A two-helix minibinder against dCMP deaminase

The starting design was a 79-residue minibinder that laid two helices against dCMP deaminase from Pteriomorphia. All structures were computed, and each effect came from comparing modelled interfaces, so nothing here was measured.

Target sequence: MDTRAFNGTKTDDSPHHKLSDKRGWYINWDEYFMAIALVSAQRSKDPVTQVGACIVNKDNRIVGVGYNGMPNGCSDDDLPWGKSSTNILETKKFYVCHAEMNAIMNKISSNIEGCTIFVSLFPCNECTKIIIQSGIKSVVYYDDKNIHKAEAKASQVMLKKANIHIRYYMNFSVEC

Starting binder: MDPLEALAEFFIAHAQQILRDAQRELREVDAAMARAEDPEEFDEERAQLLRRIARRRFIIRQKRQTVRERRAERRRERQ

The two are predicted to dock like this:
Amino acid sequence: MDTRAFNGTKTDDSPHHKLSDKRGWYINWDEYFMAIALVSAQRSKDPVTQVGACIVNKDNRIVGVGYNGMPNGCSDDDLPWGKSSTNILETKKFYVCHAEMNAIMNKISSNIEGCTIFVSLFPCNECTKIIIQSGIKSVVYYDDKNIHKAEAKASQVMLKKANIHIRYYMNFSVEC
Amino acid sequence: MDPLEALAEFFIAHAQQILRDAQRELREVDAAMARAEDPEEFDEERAQLLRRIARRRFIIRQKRQTVRERRAERRRERQ
Repeated sequence: MDTRAFNGTKTDDSPHHKLSDKRGWYINWDEYFMAIALVSAQRSKDPVTQVGACIVNKDNRIVGVGYNGMPNGCSDDDLPWGKSSTNILETKKFYVCHAEMNAIMNKISSNIEGCTIFVSLFPCNECTKIIIQSGIKSVVYYDDKNIHKAEAKASQVMLKKANIHIRYYMNFSVEC
Repeated sequence: MDPLEALAEFFIAHAQQILRDAQRELREVDAAMARAEDPEEFDEERAQLLRRIARRRFIIRQKRQTVRERRAERRRERQ
């Protein structure tokens, strides 16, 4: 494999690139869709964990984008963003909608069966249920911060049993 | 700034933030292990943090290589 291979489609390594040739350097689909998820996370007002998601169909078209935030109609200023408190109702845990849920619920297609979801963080067990029930068949994740926790272990069990392909984001292609 | 370089720098900055957080968490785990009656209870978490650090370092290296290659291409295009 050419080690100068690429963040995308095979690049031309010739120093004499012709005017009629396609551009030698452009981002690949994985980098493009993951960049969308990472940028979407920058919309999140969560002070600790910002998560983004991008749903793509088999034709490489984006059909949903989301980031973690409070439910519609509930101001981000009115509900708590803290992680821990003696009163659990003073934490974000019970109120925040995850990026995956928001991307799926805000889809621009009536059906996302067979789609791929790109997520900045490996999905928790609740989002995994929603991913499965929506008909998504592939998950690409950027970060696995919580992979050792029970919620993520449950996610791995469900994804395997549902025959959903899951992979870690890597910035190379096996076919180049 | 070239837009492809700017995108690579965005990925680098994001990966560096995660790397710093993982390194902080590793220090906290190591401190907790030093105080624990059963340090082995932290083995899985520690191994995961080390793997997460290695993955972030790999992404940073790849994106820095992209920046170097893009800069070299832009210099040739001006020639």

The binder's first helix set L7, F10, F11 and H14 against a largely hydrophobic surface that included the target's I27, A35, L38, V39 and Y142. On the second helix, R52 and R55 formed salt bridges with the target's D143 and D144. Both ends of the binder lay near the target's W25. Each variant was compared with the parent sequence, the best design at that point.

Variant L7->N + E45->R + R52->F + E73->Q was predicted to be strongly affinity-lowering. It could not be placed reliably on the target, so its contacts were unknown. In the parent sequence, L7 had rested against the target's I27 and R52 had paired with D143. A polar asparagine and an uncharged phenylalanine plausibly suited neither partner, although no change was isolated.

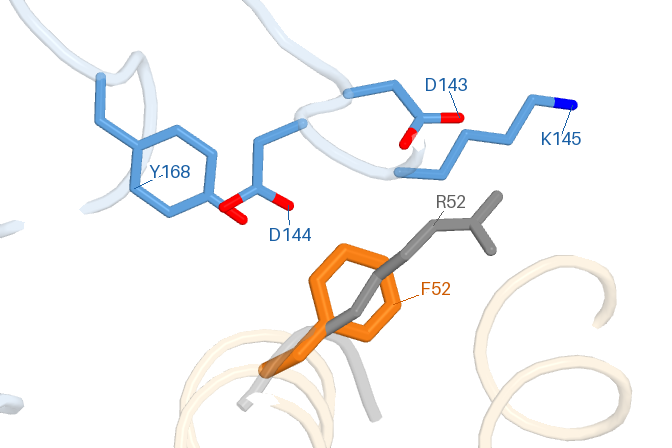
The R52->F change with target D143, D144, K145 and Y168, showing the old side chain in gray, the new one in orange and target residues in blue. Here and below, any dashes link polar atoms that lie close in one sampled model; the text counts only contacts that most of the models share.

With L7->F + H14->E + R52->L + R55->Q engineered in, the binder was expected to be a far looser partner. Again no dependable binding geometry emerged. Both arginines facing the target's aspartates were gone, and a carboxylate replaced the histidine that had lain against its L38 and Y142. Either could have been costly.

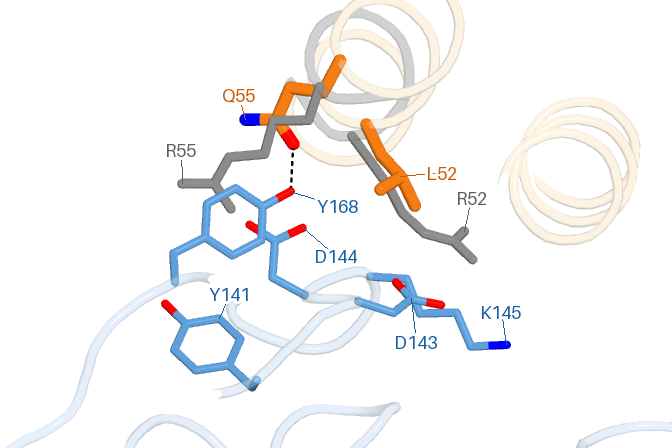
R55->Q and R52->L with target Y141, D143, D144, K145 and Y168.

Predicted binding after F11->M + R55->L + R70->N was weaker. M11 still touched the target's A35 and L38 but no longer E31, and L55 kept the contact with Y168 without the salt bridge to D144. N70 lay against W25, removing a positive charge near the target's R23. That relief apparently did not make up for the lost ring and ion pair.

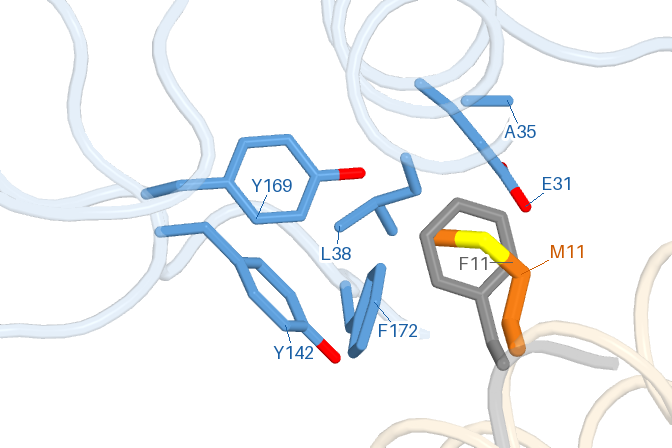
F11->M with target E31, A35, L38, Y142, Y169 and F172.

Introducing F10->Y + E25->M + R55->Q + E69->I greatly decreased the computed affinity. The binder shifted on the target. Y10 hydrogen-bonded to the backbone of the target's L38 but left V39, while I69 stayed on W25. M25 only grazed the target's K145, which E25 had paired with, and Q55 met Y168 without bridging to D144. The two missing salt bridges offered one possible explanation.

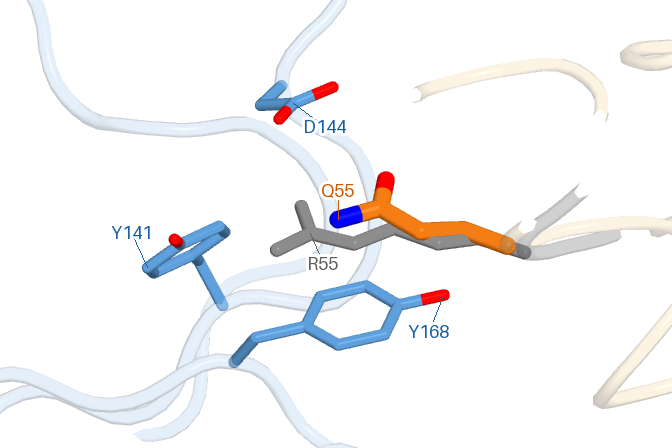
R55->Q with target Y141, D144 and Y168.

For E45->R alone, the prediction was better binding, and this variant became the parent sequence. The glutamate had simply leaned on the target's H148, whereas the longer arginine, a hydrogen-bond donor, also bonded to it. That bond may have contributed, but the contacts did not fully explain the gain, since the binder also lost its E25 salt bridge, E44's contact with H148 and a hydrogen bond from Q48 to D144.

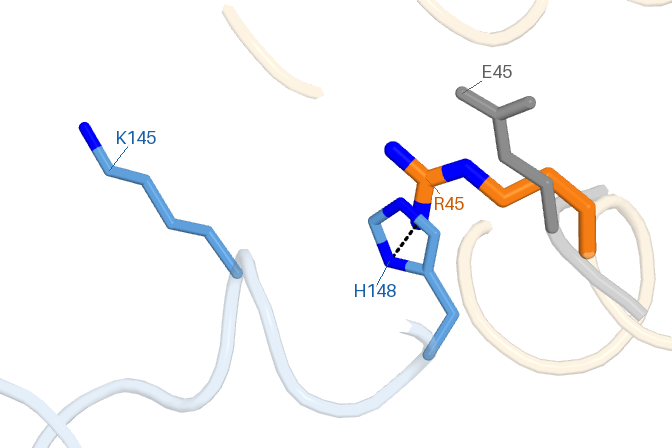
E45->R with target K145 and H148.

When F11->P + E69->R + R70->E was introduced, the modelled verdict was severe impairment. The binder's position became uncertain. In the parent sequence, F11 had nestled among the target's E31, M34, A35, L38, Y142 and Y169. Proline lacks both the aromatic ring and the backbone NH that a helix needs, making it a likelier cause than the charge reversals beside the target's W25.

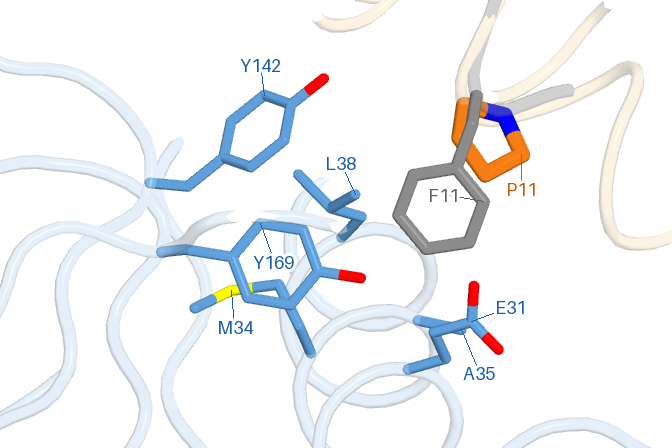
F11->P with target E31, M34, A35, L38, Y142 and Y169.

Variant L7->K + R45->K + R70->D + E73->L was classed in the model as sharply affinity-lowering. No trustworthy complex was obtained. Lysine put a charge where leucine had met the target's I27, and leucine could not reproduce E73's hydrogen bond to W25. The binder's bond to H148 was also at risk, so the cause remained open.

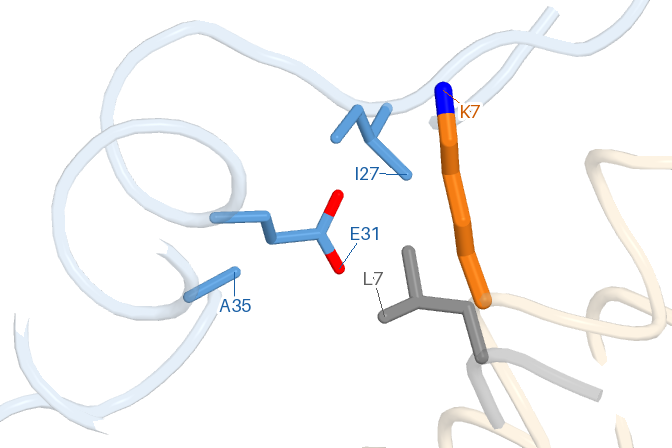
L7->K with target I27, E31 and A35.

Carrying L4->V + H14->M + R52->Q, the binder was predicted to be a much looser partner. It too found no well-defined position. Valine shortened a side chain that had reached the target's W25, methionine replaced the ring against L38 and Y142, and glutamine removed the charge opposite D143. Any of these might have mattered.

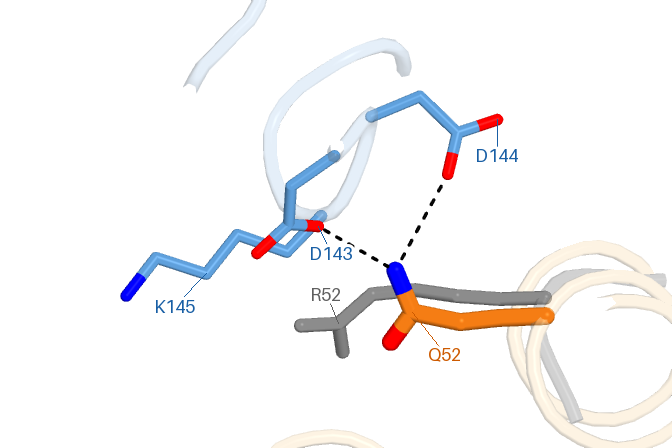
R52->Q with target D143, D144 and K145.

Computed binding after L4->F + L7->I + F11->Y + R45->E was about the same, and the parent sequence was kept. F4 spread across the target's W25, Y26 and I27, and I7 retained I27. Y11 held most of the old aromatic contacts and added hydrogen bonds to the backbone of E31 and A35. E45 lost the bond to H148. Gains may have offset that reversal, and the first helix seemed to tolerate substitutes of similar character.

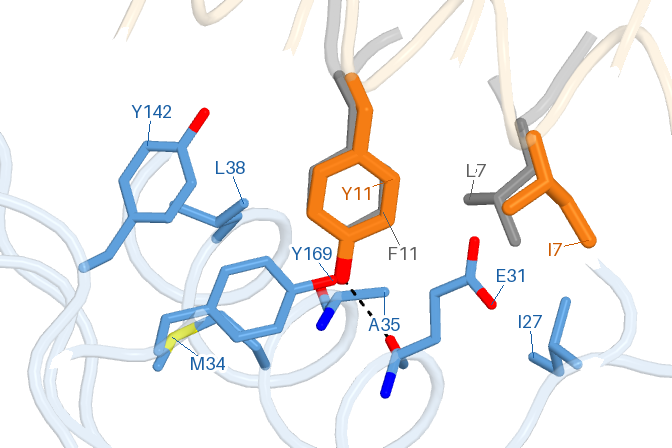
F11->Y and L7->I with target I27, E31, M34, A35, L38, Y142 and Y169.

Introducing R70->Y left the predicted affinity essentially unchanged, and the change was not retained. Tyrosine kept the contact with the target's W25, added one with F6 and removed the like charge near R23. This looked chemically favorable, and the contacts did not explain the lack of benefit.

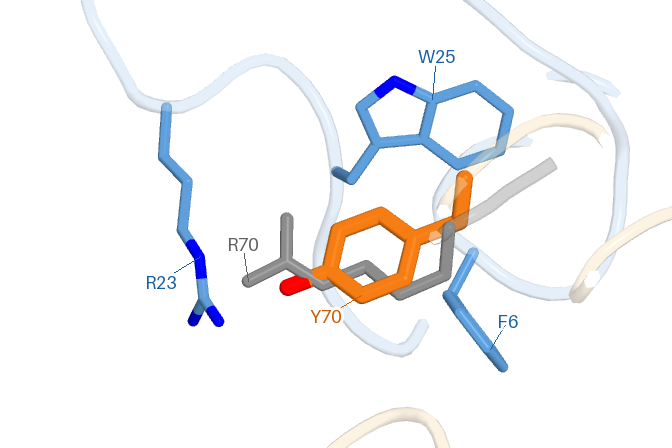
R70->Y with target F6, R23 and W25.

For L4->V + R52->Q + R56->Q, the computed call was far worse binding. V4 left the target's W25 and only brushed R23. Q52 reduced the salt bridge with D143 to a hydrogen bond, while Q56 bonded to Y142 but lost Y168. Every variant that replaced R52 had fared far worse, suggesting that a neutral group served D143 poorly, although other changes always accompanied the replacement.

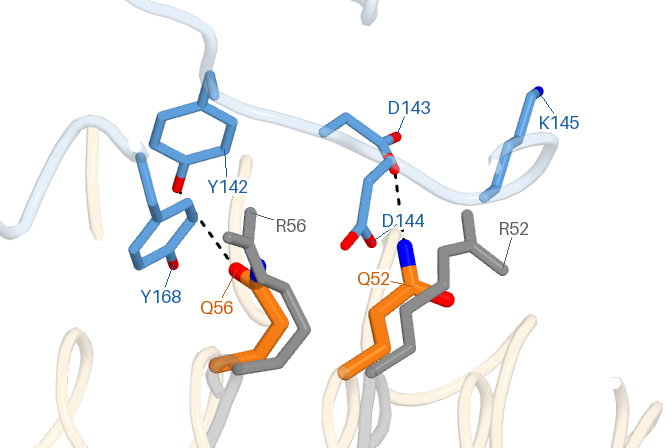
R52->Q and R56->Q with target Y142, D143, D144, K145 and Y168.

With I18->V + Q48->H + R56->A introduced, the predicted verdict was improvement, and all three changes entered the parent sequence. H48 kept glutamine's hydrogen bond to the backbone of the target's D144, added another to that residue and fitted against D144, K145 and I147. V18 retained D143 but left Y142. A56 gave up all of arginine's contacts, while the backbone of the binder's A15 gained a bond to Y142. The histidine ring's closer fit was a plausible but unisolated cause. R56 was evidently dispensable in this combination, and R45's bond to H148 also disappeared.

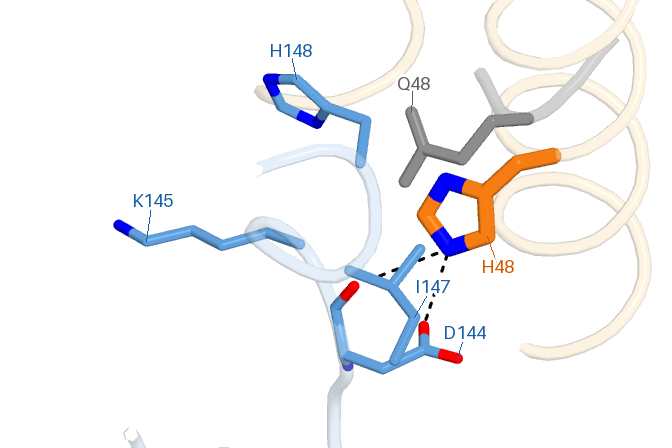
Q48->H with target D144, K145, I147 and H148.

Variant T66->V was predicted to be roughly affinity-preserving and was not kept. Threonine had touched the target's W25, and the similarly sized valine touched F6 instead. Trading one aromatic neighbor for another apparently mattered little.

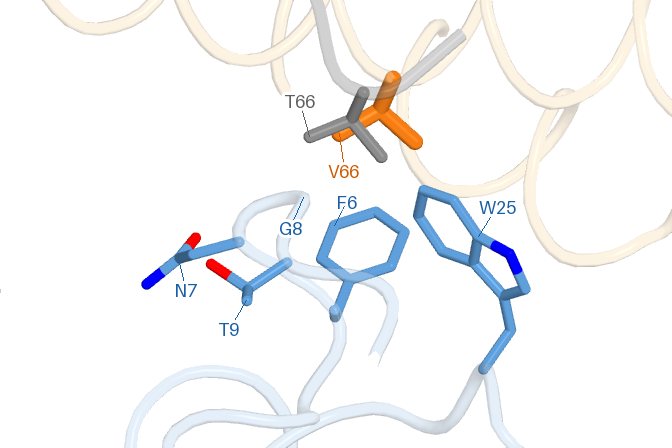
T66->V with target F6, N7, G8, T9 and W25.

With R76->H engineered in, the binder was expected to be about as tight a partner as before, and the parent sequence stood. Arginine had sat near the target's positively charged K10, whereas histidine made no lasting contact. Any repulsion at this end of the helix was probably weak.

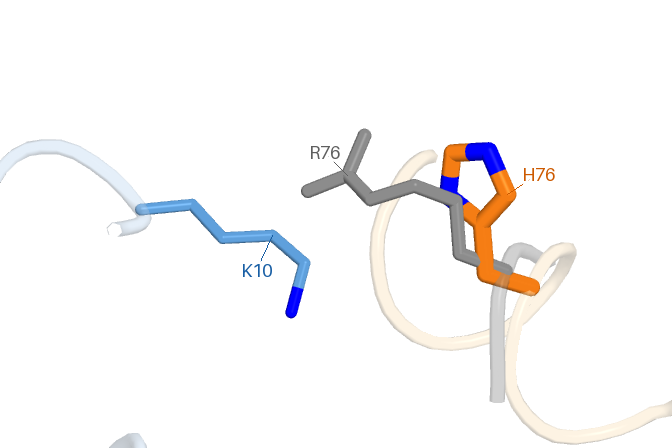
R76->H with target K10.

Modelled binding after L4->R + A54->N + I59->L + E73->Q was weaker. R4 hydrogen-bonded to the backbone of the target's W25 but brought a positive charge close to R23. L59 preserved the contacts with Y142 and M170, and neither N54 nor Q73 engaged the target consistently. The binder shifted, with its F58 and Q62 leaving M170. The new repulsion may have contributed.

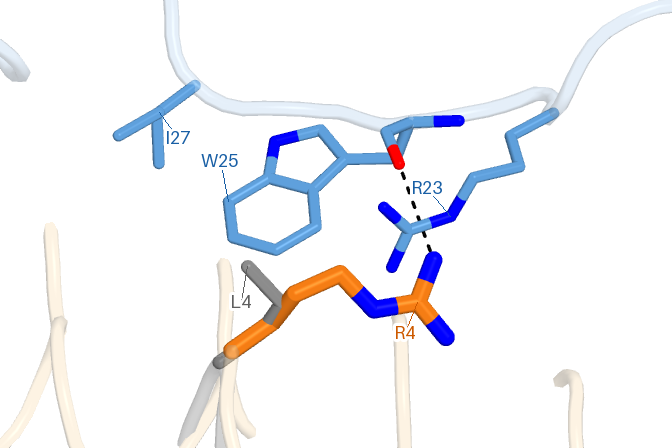
L4->R with target R23, W25 and I27.

Introducing Q17->R + L49->A + F58->A + R70->M increased the predicted affinity, and all four changes were kept. R17 reached the target's Q50 with a hydrogen bond where glutamine had made no stable contact. M70 stayed against W25 without placing a charge near R23. Position 49 had no persistent target contact before or after, and A58 surrendered phenylalanine's contacts with M170 and F172. Because R70->Y had removed the same charge without benefit, the new bond was the more attractive explanation, though no change could be credited alone.

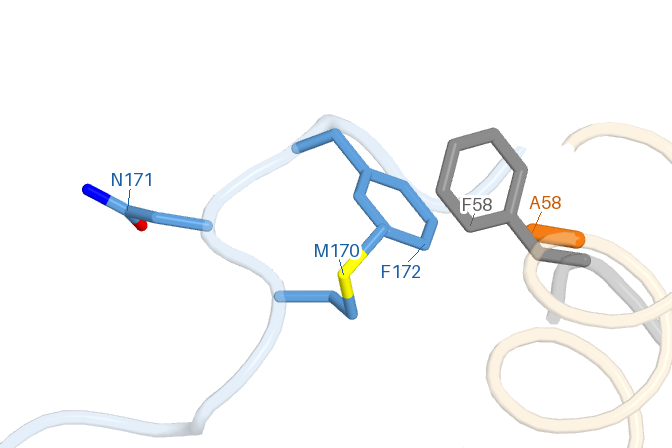
F58->A with target M170, N171 and F172.

This last variant was the best overall, with a confidently modelled interface and far better predicted binding than the start. It carried Q17->R + I18->V + E45->R + Q48->H + L49->A + R56->A + F58->A + R70->M.

Final binder: MDPLEALAEFFIAHAQRVLRDAQRELREVDAAMARAEDPEEFDERRAHALRRIARARAIIRQKRQTVREMRAERRRERQ

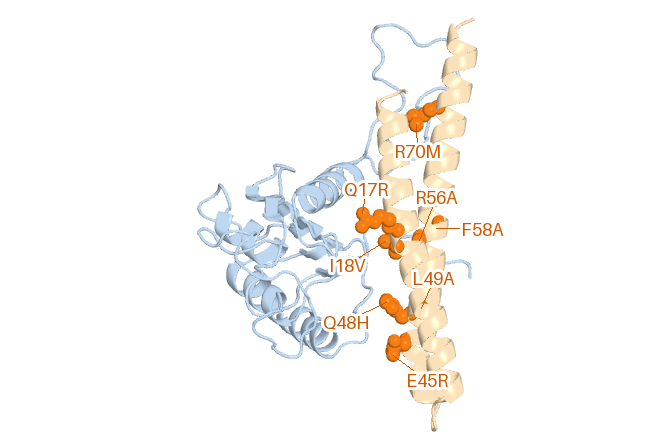
The final complex, with the target in pale blue, the binder in pale orange and side chains that differ from the start as orange spheres.

For this target, the predictions favored a hydrophobic first-helix face: an aliphatic residue at binder position 7 against I27, an aromatic ring at 11 against A35 and L38, and retention of F10 and H14 beside it. On the second helix, they favored arginines at 52 and 55 for the target's D143 and D144, arginine at 45 beside H148, and histidine at 48 along the same loop. Arginine at 17 and large nonpolar side chains at 4 and 70, next to the target's W25, completed the preferred combination. Alanine sufficed at 56 and 58, and the changes tried at 66 and 76 made little difference. Although they were seen only in combination, the changes to avoid were neutralizing R52 or R55, placing polar or charged groups at 7, putting proline at 11, and giving position 4 a short or positive side chain.